# Nanobody variants against an integron gene cassette protein

The starting design was a nanobody (VHH) directed at an integron gene cassette protein from Alteromonadaceae, and it could not be placed reliably on that target. All structures and changes in binding reported here were computed, not measured.

Target sequence: MTERKLINELTNVCEAFKTQGNGFIWLTHQGHWRSPDVVAVFTTERQRNNALSDGWDEAFITQVTIALESIKSTPNSIRFDSEEACDKQSQGDWEKHLSKPLYH

Starting nanobody: QLQLVESGGGLVQPGGSLRLSCEASGFTFRLKQMAWYRQAPGKQRELVAFIHLETFIVYADSVKGRFTISRDNAKNTVYLQMNSLRPEDTAIYYCAKLDVTPRGRLDAYWGKGTPVTVSS

Backbone model:
Amino acid sequence: MTERKLINELTNVCEAFKTQGNGFIWLTHQGHWRSPDVVAVFTTERQRNNALSDGWDEAFITQVTIALESIKSTPNSIRFDSEEACDKQSQGDWEKHLSKPLYH
Amino acid sequence: QLQLVESGGGLVQPGGSLRLSCEASGFTFRLKQMAWYRQAPGKQRELVAFIHLETFIVYADSVKGRFTISRDNAKNTVYLQMNSLRPEDTAIYYCAKLDVTPRGRLDAYWGKGTPVTVSS
């Protein structure tokens, strides 16, 4: 079963992007390994907005897409969030925060 | 007009070095992720190196430690320094501008390619 391969690939992507020091701190996924929903998390909303204005999101999506192709997977969605948003909207409870609808 | 023009390929002996260049035009270069791919005869095109900004870099396992990707935003140019070349590095090398949709569909704009032959 390739859930383990998905976790390995996403971990490699996560570690590569953490080195940029722009506030990105972790990622997680939901759903089936063949079509996961991926969420990249920043410390603050300001850091998230700055990274997205610099094209960080395009690079992240590209690397996730390449990594998942290696295990015959395709992302269903890729979202960008923050600890700050989770604190304000979901009282810091990521399980609650991630249960929201896919579109906002 | 979007253009990618590769240069620097050629014939080199095993253990030798080459530096490939790719001049880009027609888009905002400094913000765009760029890559080098290669295609050997009878094989699929494969990623060799990827760069976003000047500091986020990914290499294929087969070239780590031997190849270095870099960019010069003032010259709208991406480079591939290839050291310790081996016969299996023989391929046509393509510069690519990579675009991706939010759903993870990867589109590439390819240059014409520059051939590299590593042979005794």

Residues are numbered sequentially along each chain, not by an antibody scheme. All mutations were in the binder.

## CDR1 and CDR2

The first variant changed Q to S at position 33, in CDR1, where the original contacts were uncertain. Should the binder carry this mutation, its affinity was predicted to fall. Its placement also remained unresolved, so no contact explained the loss, and the starting design stayed the current lead.

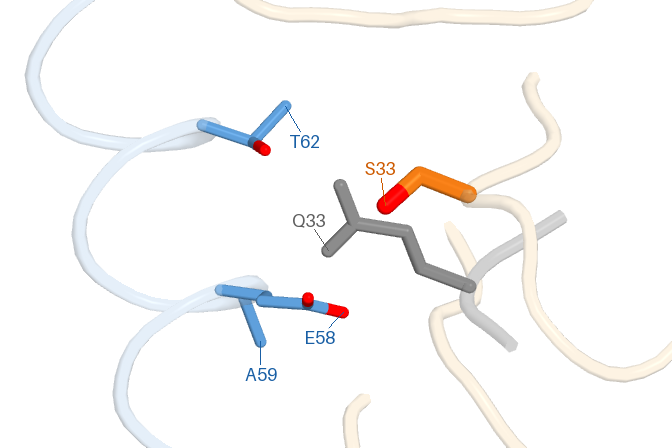
Q to S at position 33, with the old side chain in gray, the new one in orange and target residues E58, A59 and T62 in blue. These views use one predicted model apiece and draw its polar contacts as dashes; the text goes by what most predictions agree on, which may be fewer bonds.

L to R at position 53 replaced a CDR2 leucine with no assignable contacts. With arginine installed, the nanobody was modelled as a far superior binder, and it became the current lead. It now adopted a defined pose, with R53 forming a salt bridge to target E58 and a hydrogen bond to the backbone of target D54. A long, positive side chain probably helped anchor the loop at this acidic patch.

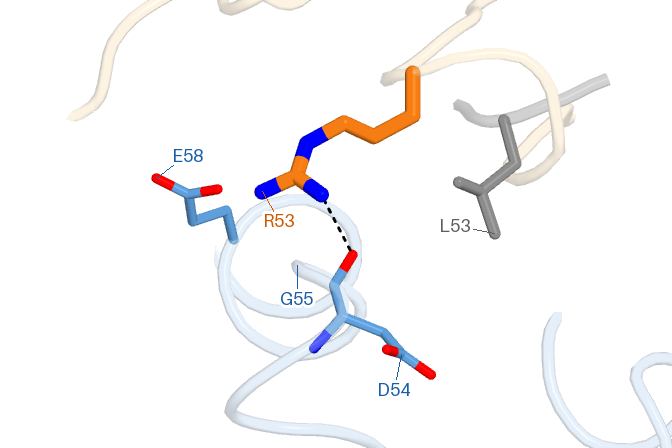
L to R at position 53, with target D54, G55 and E58.

I to S at position 57 altered a CDR2 residue that made no consistent contact with the target. With serine in place, predicted binding fell sharply. Serine likewise found no lasting partner, although the backbone of binder G104 gained a hydrogen bond to target T65. The contacts did not explain the loss.

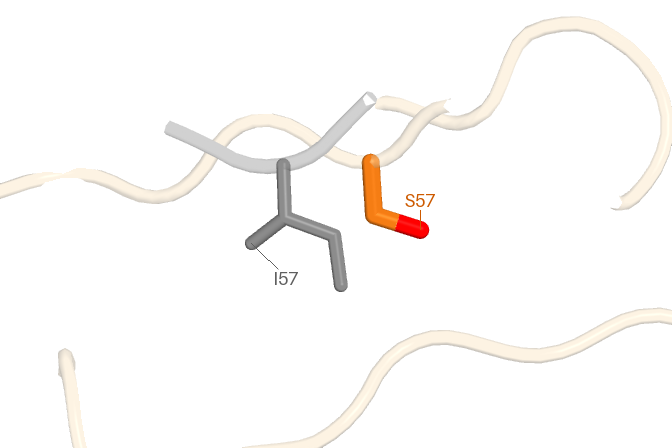
I to S at position 57, with no target residue near enough to draw.

Q to S at position 33 was then tested in the current lead, where Q33 lay against target E58 and T62 and hydrogen-bonded to T62 and the backbone of A59. Should this lead carry serine, its affinity was expected to drop steeply. The pose became uncertain, plausibly because serine was too short to make the same bonds.

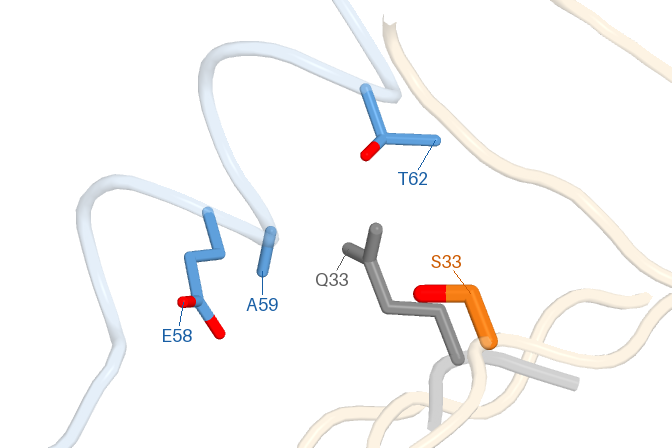
Q to S at position 33, with target E58, A59 and T62.

## CDR3 and the target helix

L to G at position 106 removed a side chain that rested on target I66. With glycine installed, the nanobody was predicted to be a far inferior binder. No reliable pose remained. Glycine probably both gave up a hydrophobic contact and loosened the loop.

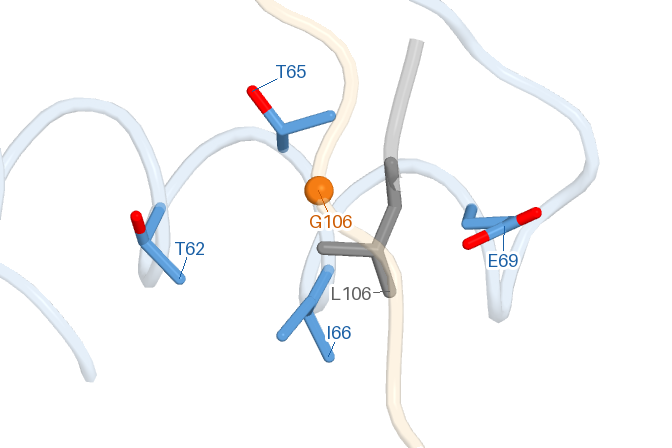
L to G at position 106, with target T62, T65, I66 and E69.

L to N at position 98 exchanged a leucine lying against target T62 for a polar residue of similar size. With asparagine in place, computed binding fell heavily. The variant could not be positioned with confidence, suggesting that size alone did not satisfy this site.

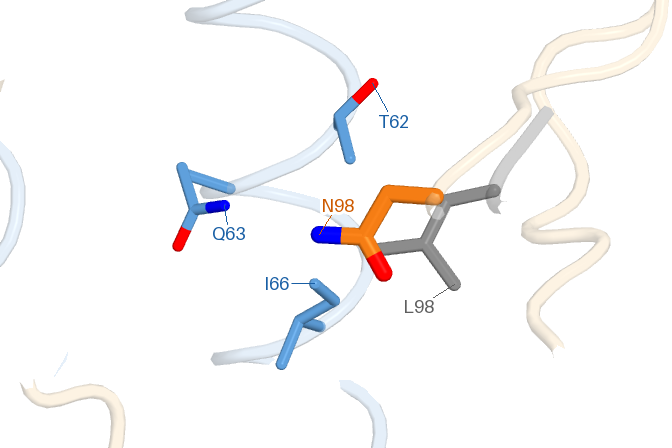
L to N at position 98, with target T62, Q63 and I66.

L to S at position 98 put a smaller polar residue at the same contact with target T62. Should the binder carry it, a large fall in affinity was predicted. The pose was again unresolved. Both results pointed to a need for nonpolar surface here, and L98 was retained.

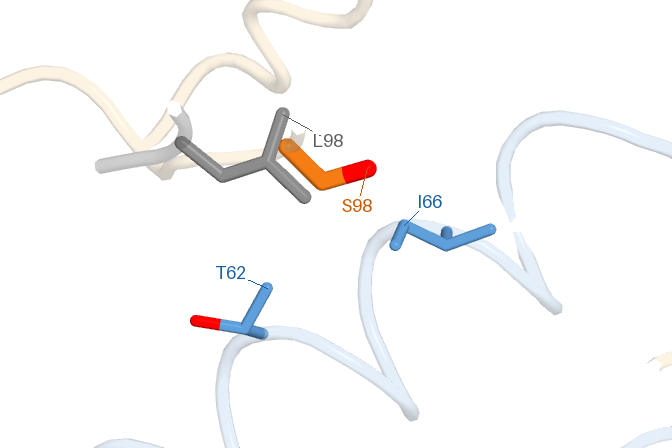
L to S at position 98, with target T62 and I66.

R to I at position 105 replaced an arginine that touched and hydrogen-bonded to T74, in a target loop. With isoleucine installed, the nanobody was modelled as a roughly equivalent binder, and the current lead was unchanged. I105 had no persistent contact. Binder G104 gained its backbone bond to target T65, while binder R53 lost its salt bridge. The T74 contact therefore appeared dispensable.

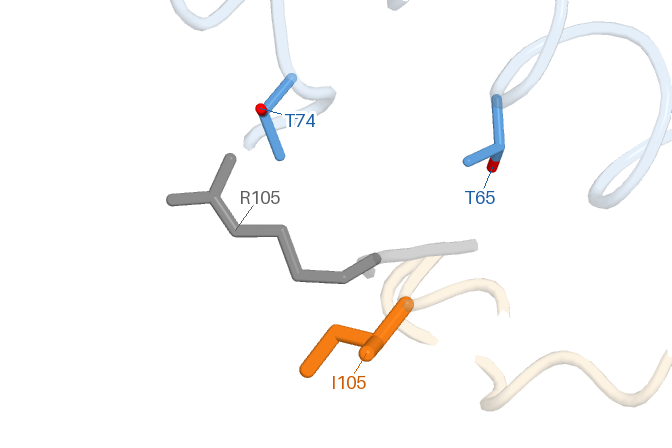
R to I at position 105, with target T65 and T74.

## The acidic patch and the helix face

R to F at position 53 replaced the arginine bonded to target D54 and E58. With phenylalanine in place, predicted binding dropped greatly. F53 only grazed target D54 and G55, and binder F56 lost contact with D54, although the bond from binder G104 to target T65 appeared. Like the original leucine, phenylalanine offered neither charge nor a side-chain hydrogen bond donor, which probably left it ill suited to this patch.

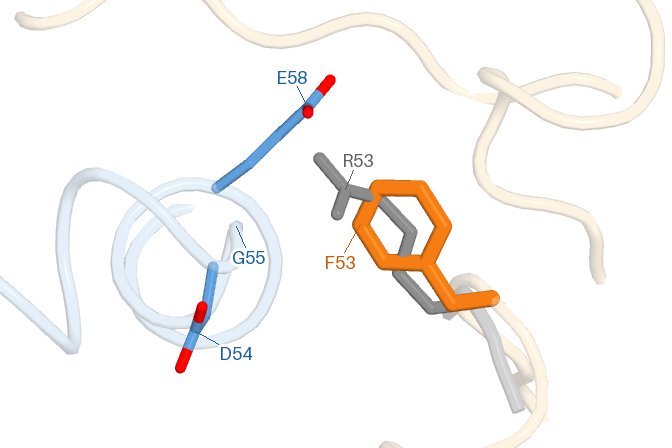
R to F at position 53, with target D54, G55 and E58.

F to M at position 50 changed a CDR2 ring that covered target A59, T62 and Q63. Should the binder carry methionine, its affinity was predicted to be much lower. M50 reached only A59 and T62, binder Q33 stopped packing against T62, and the R53 salt bridge disappeared. New contacts from binder V100 and G104 did not compensate. The rigid ring may have supported its neighbors better than a flexible chain could.

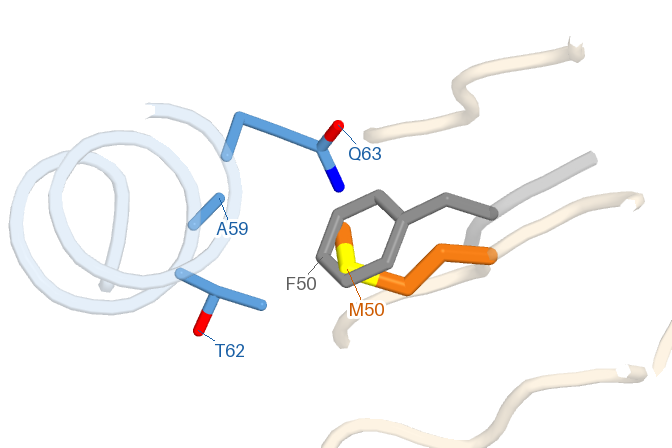
F to M at position 50, with target A59, T62 and Q63.

V to H at position 100 altered a CDR3 valine nestled among target I61, T62 and T65. With histidine installed, the nanobody was computed to be an inferior binder. H100 kept only the I61 contact, suggesting that the larger, more polar ring fitted the helix surface less well.

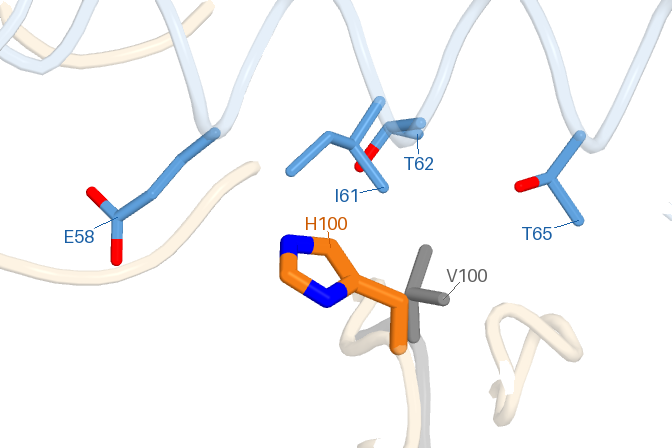
V to H at position 100, with target E58, I61, T62 and T65.

## The CDR2 edge

F to I at position 56 replaced a ring that lay across target D54, G55, W56 and A59. With isoleucine in place, predicted binding rose sharply, and this variant, which also carried R53, became the current lead. I56 kept all but the D54 contact, and the backbone of binder I57 gained a hydrogen bond to target Q20. The more compact side chain may have let this segment settle closer.

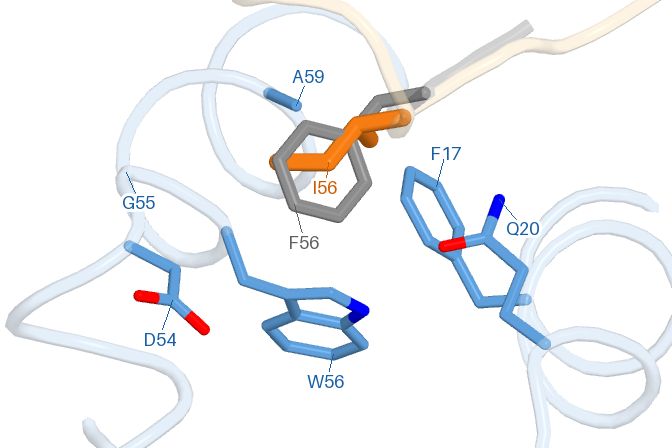
F to I at position 56, with target F17, Q20, D54, G55, W56 and A59.

I to T at position 57 changed a residue that now engaged target Q20 through its backbone alone. Should the binder carry threonine, its affinity was expected to fall steeply. The Q20 bond survived and binder V100 and G104 gained contacts, but binder Q33 and H52 lost interactions with target A59, as did L98 with target T62. Given the serine result as well, I57 may have supported the nanobody's own structure through hydrophobic packing.

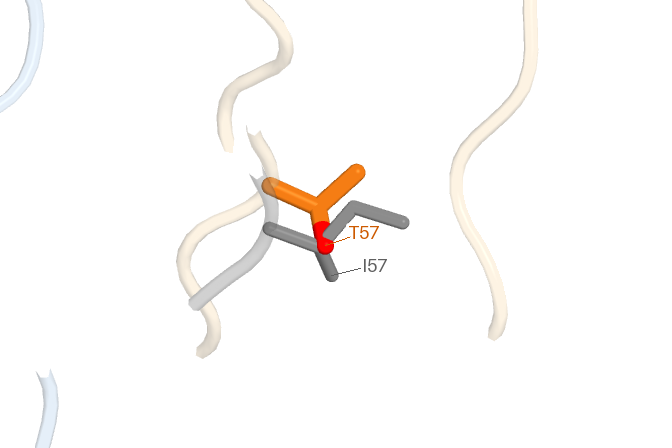
I to T at position 57, with no target residue near enough to draw.

R to E at position 53 reversed the charge of a residue that, in this lead, only brushed target S53, D54, G55 and E58. With glutamate installed, the nanobody was predicted to be a much poorer binder. E53 held no stable contact, and CDR2 rearranged its interactions, losing the bond to target Q20 among others. Repulsion from target D54 and E58 was a likely cause, since charges interact even without close contact.

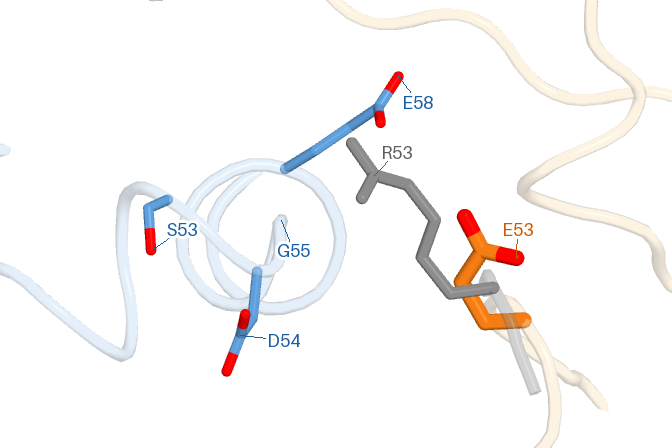
R to E at position 53, with target S53, D54, G55 and E58.

I to Q at position 56 replaced the isoleucine touching target G55, W56 and A59. With glutamine in place, modelled binding fell. Q56 still met W56 and A59, and both it and binder T55 hydrogen-bonded to target D54, but the bond from binder I57 to target Q20 was lost. The longer side chain may have drawn the segment out of position.

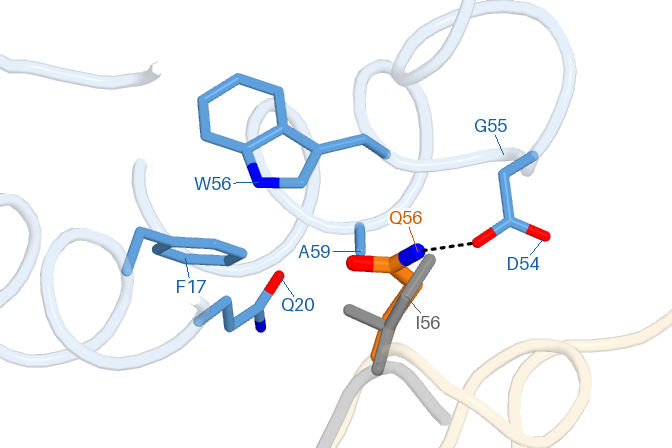
I to Q at position 56, with target F17, Q20, D54, G55, W56 and A59.

## The flanks of the helix

G to F at position 104 added a side chain where CDR3 had only skimmed target T65, T74 and P75. Should the binder carry this mutation, its affinity was predicted to rise, and the variant became the current lead. F104 lay against target I61, P75, N76, S77 and I78, while binder I56 lost contact with target G55. The ring probably buried a partly hydrophobic surface between the helix and the nearby loop and strand.

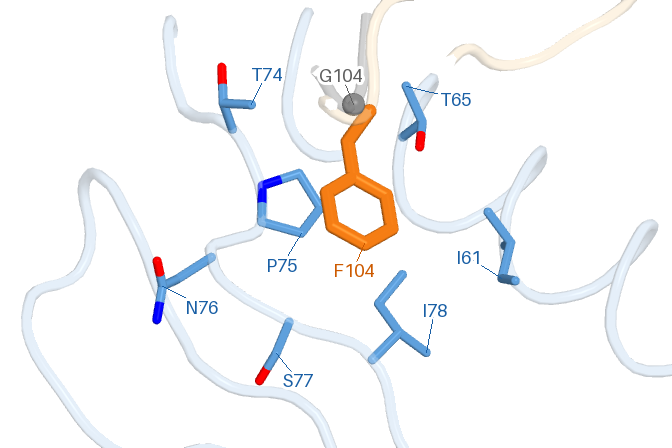
G to F at position 104, with target I61, T65, T74, P75, N76, S77 and I78.

I to N at position 56 altered the residue now resting on target W56 and A59. With asparagine installed, the nanobody was modelled as an about equally good binder, and I56 was kept. N56 touched A59 and hydrogen-bonded to the backbone of target D54, while binder R53 lost its own bond there. These changes may have roughly cancelled, and across the variants at this position, length seemed to matter more than polarity.

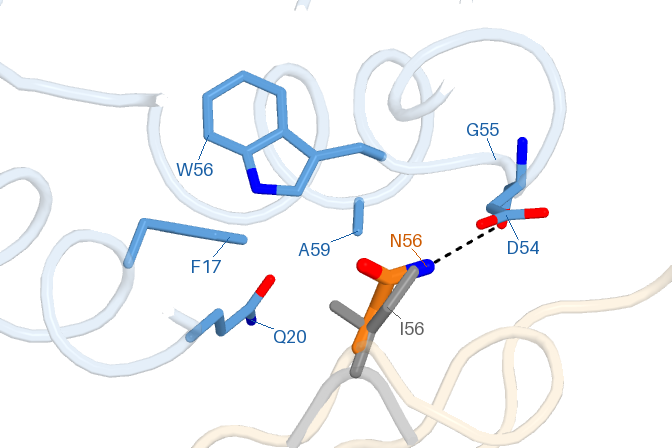
I to N at position 56, with target F17, Q20, D54, G55, W56 and A59.

## The whole interface

The best design combined L to R at position 53, F to I at position 56 and G to F at position 104. It had a confidently modelled interface and was predicted to bind far better than the start.

Final nanobody: QLQLVESGGGLVQPGGSLRLSCEASGFTFRLKQMAWYRQAPGKQRELVAFIHRETIIVYADSVKGRFTISRDNAKNTVYLQMNSLRPEDTAIYYCAKLDVTPRFRLDAYWGKGTPVTVSS

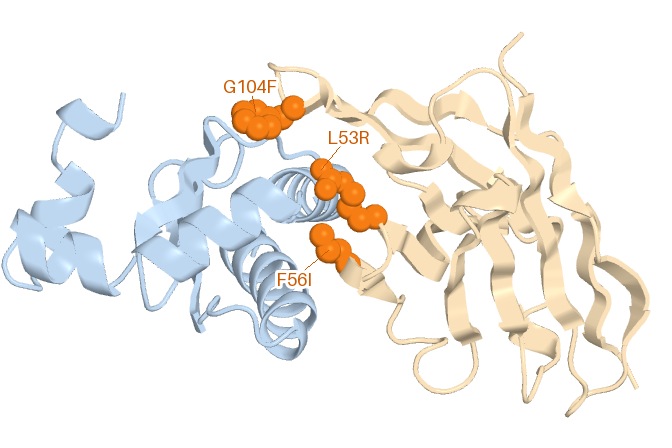
The final complex, with the target in pale blue, the binder in pale orange and the side chains that differ from the start as orange spheres.

The predictions favored a binder that covered the target helix around T62 with nonpolar side chains: an aromatic ring at position 50, leucines at 98 and 106, and a compact valine at 100. Binder Q33 supplied hydrogen bonds within that face. Binder H52 bonded to target E58, and binder V58 met target A16, F17 and Q63, though neither was varied.

On the flanks, the predictions favored a positive residue at binder position 53 near target D54 and E58, a compact residue at 56, and a large hydrophobic ring at 104. Isoleucine was preferred at 57 despite making no side-chain contact, whereas position 105 tolerated a change. They disfavored hydrophobic or acidic residues at 53, polar replacements at 57, 98 and 100, loss of the ring at 50, and shortening of the side chains at 33 and 106.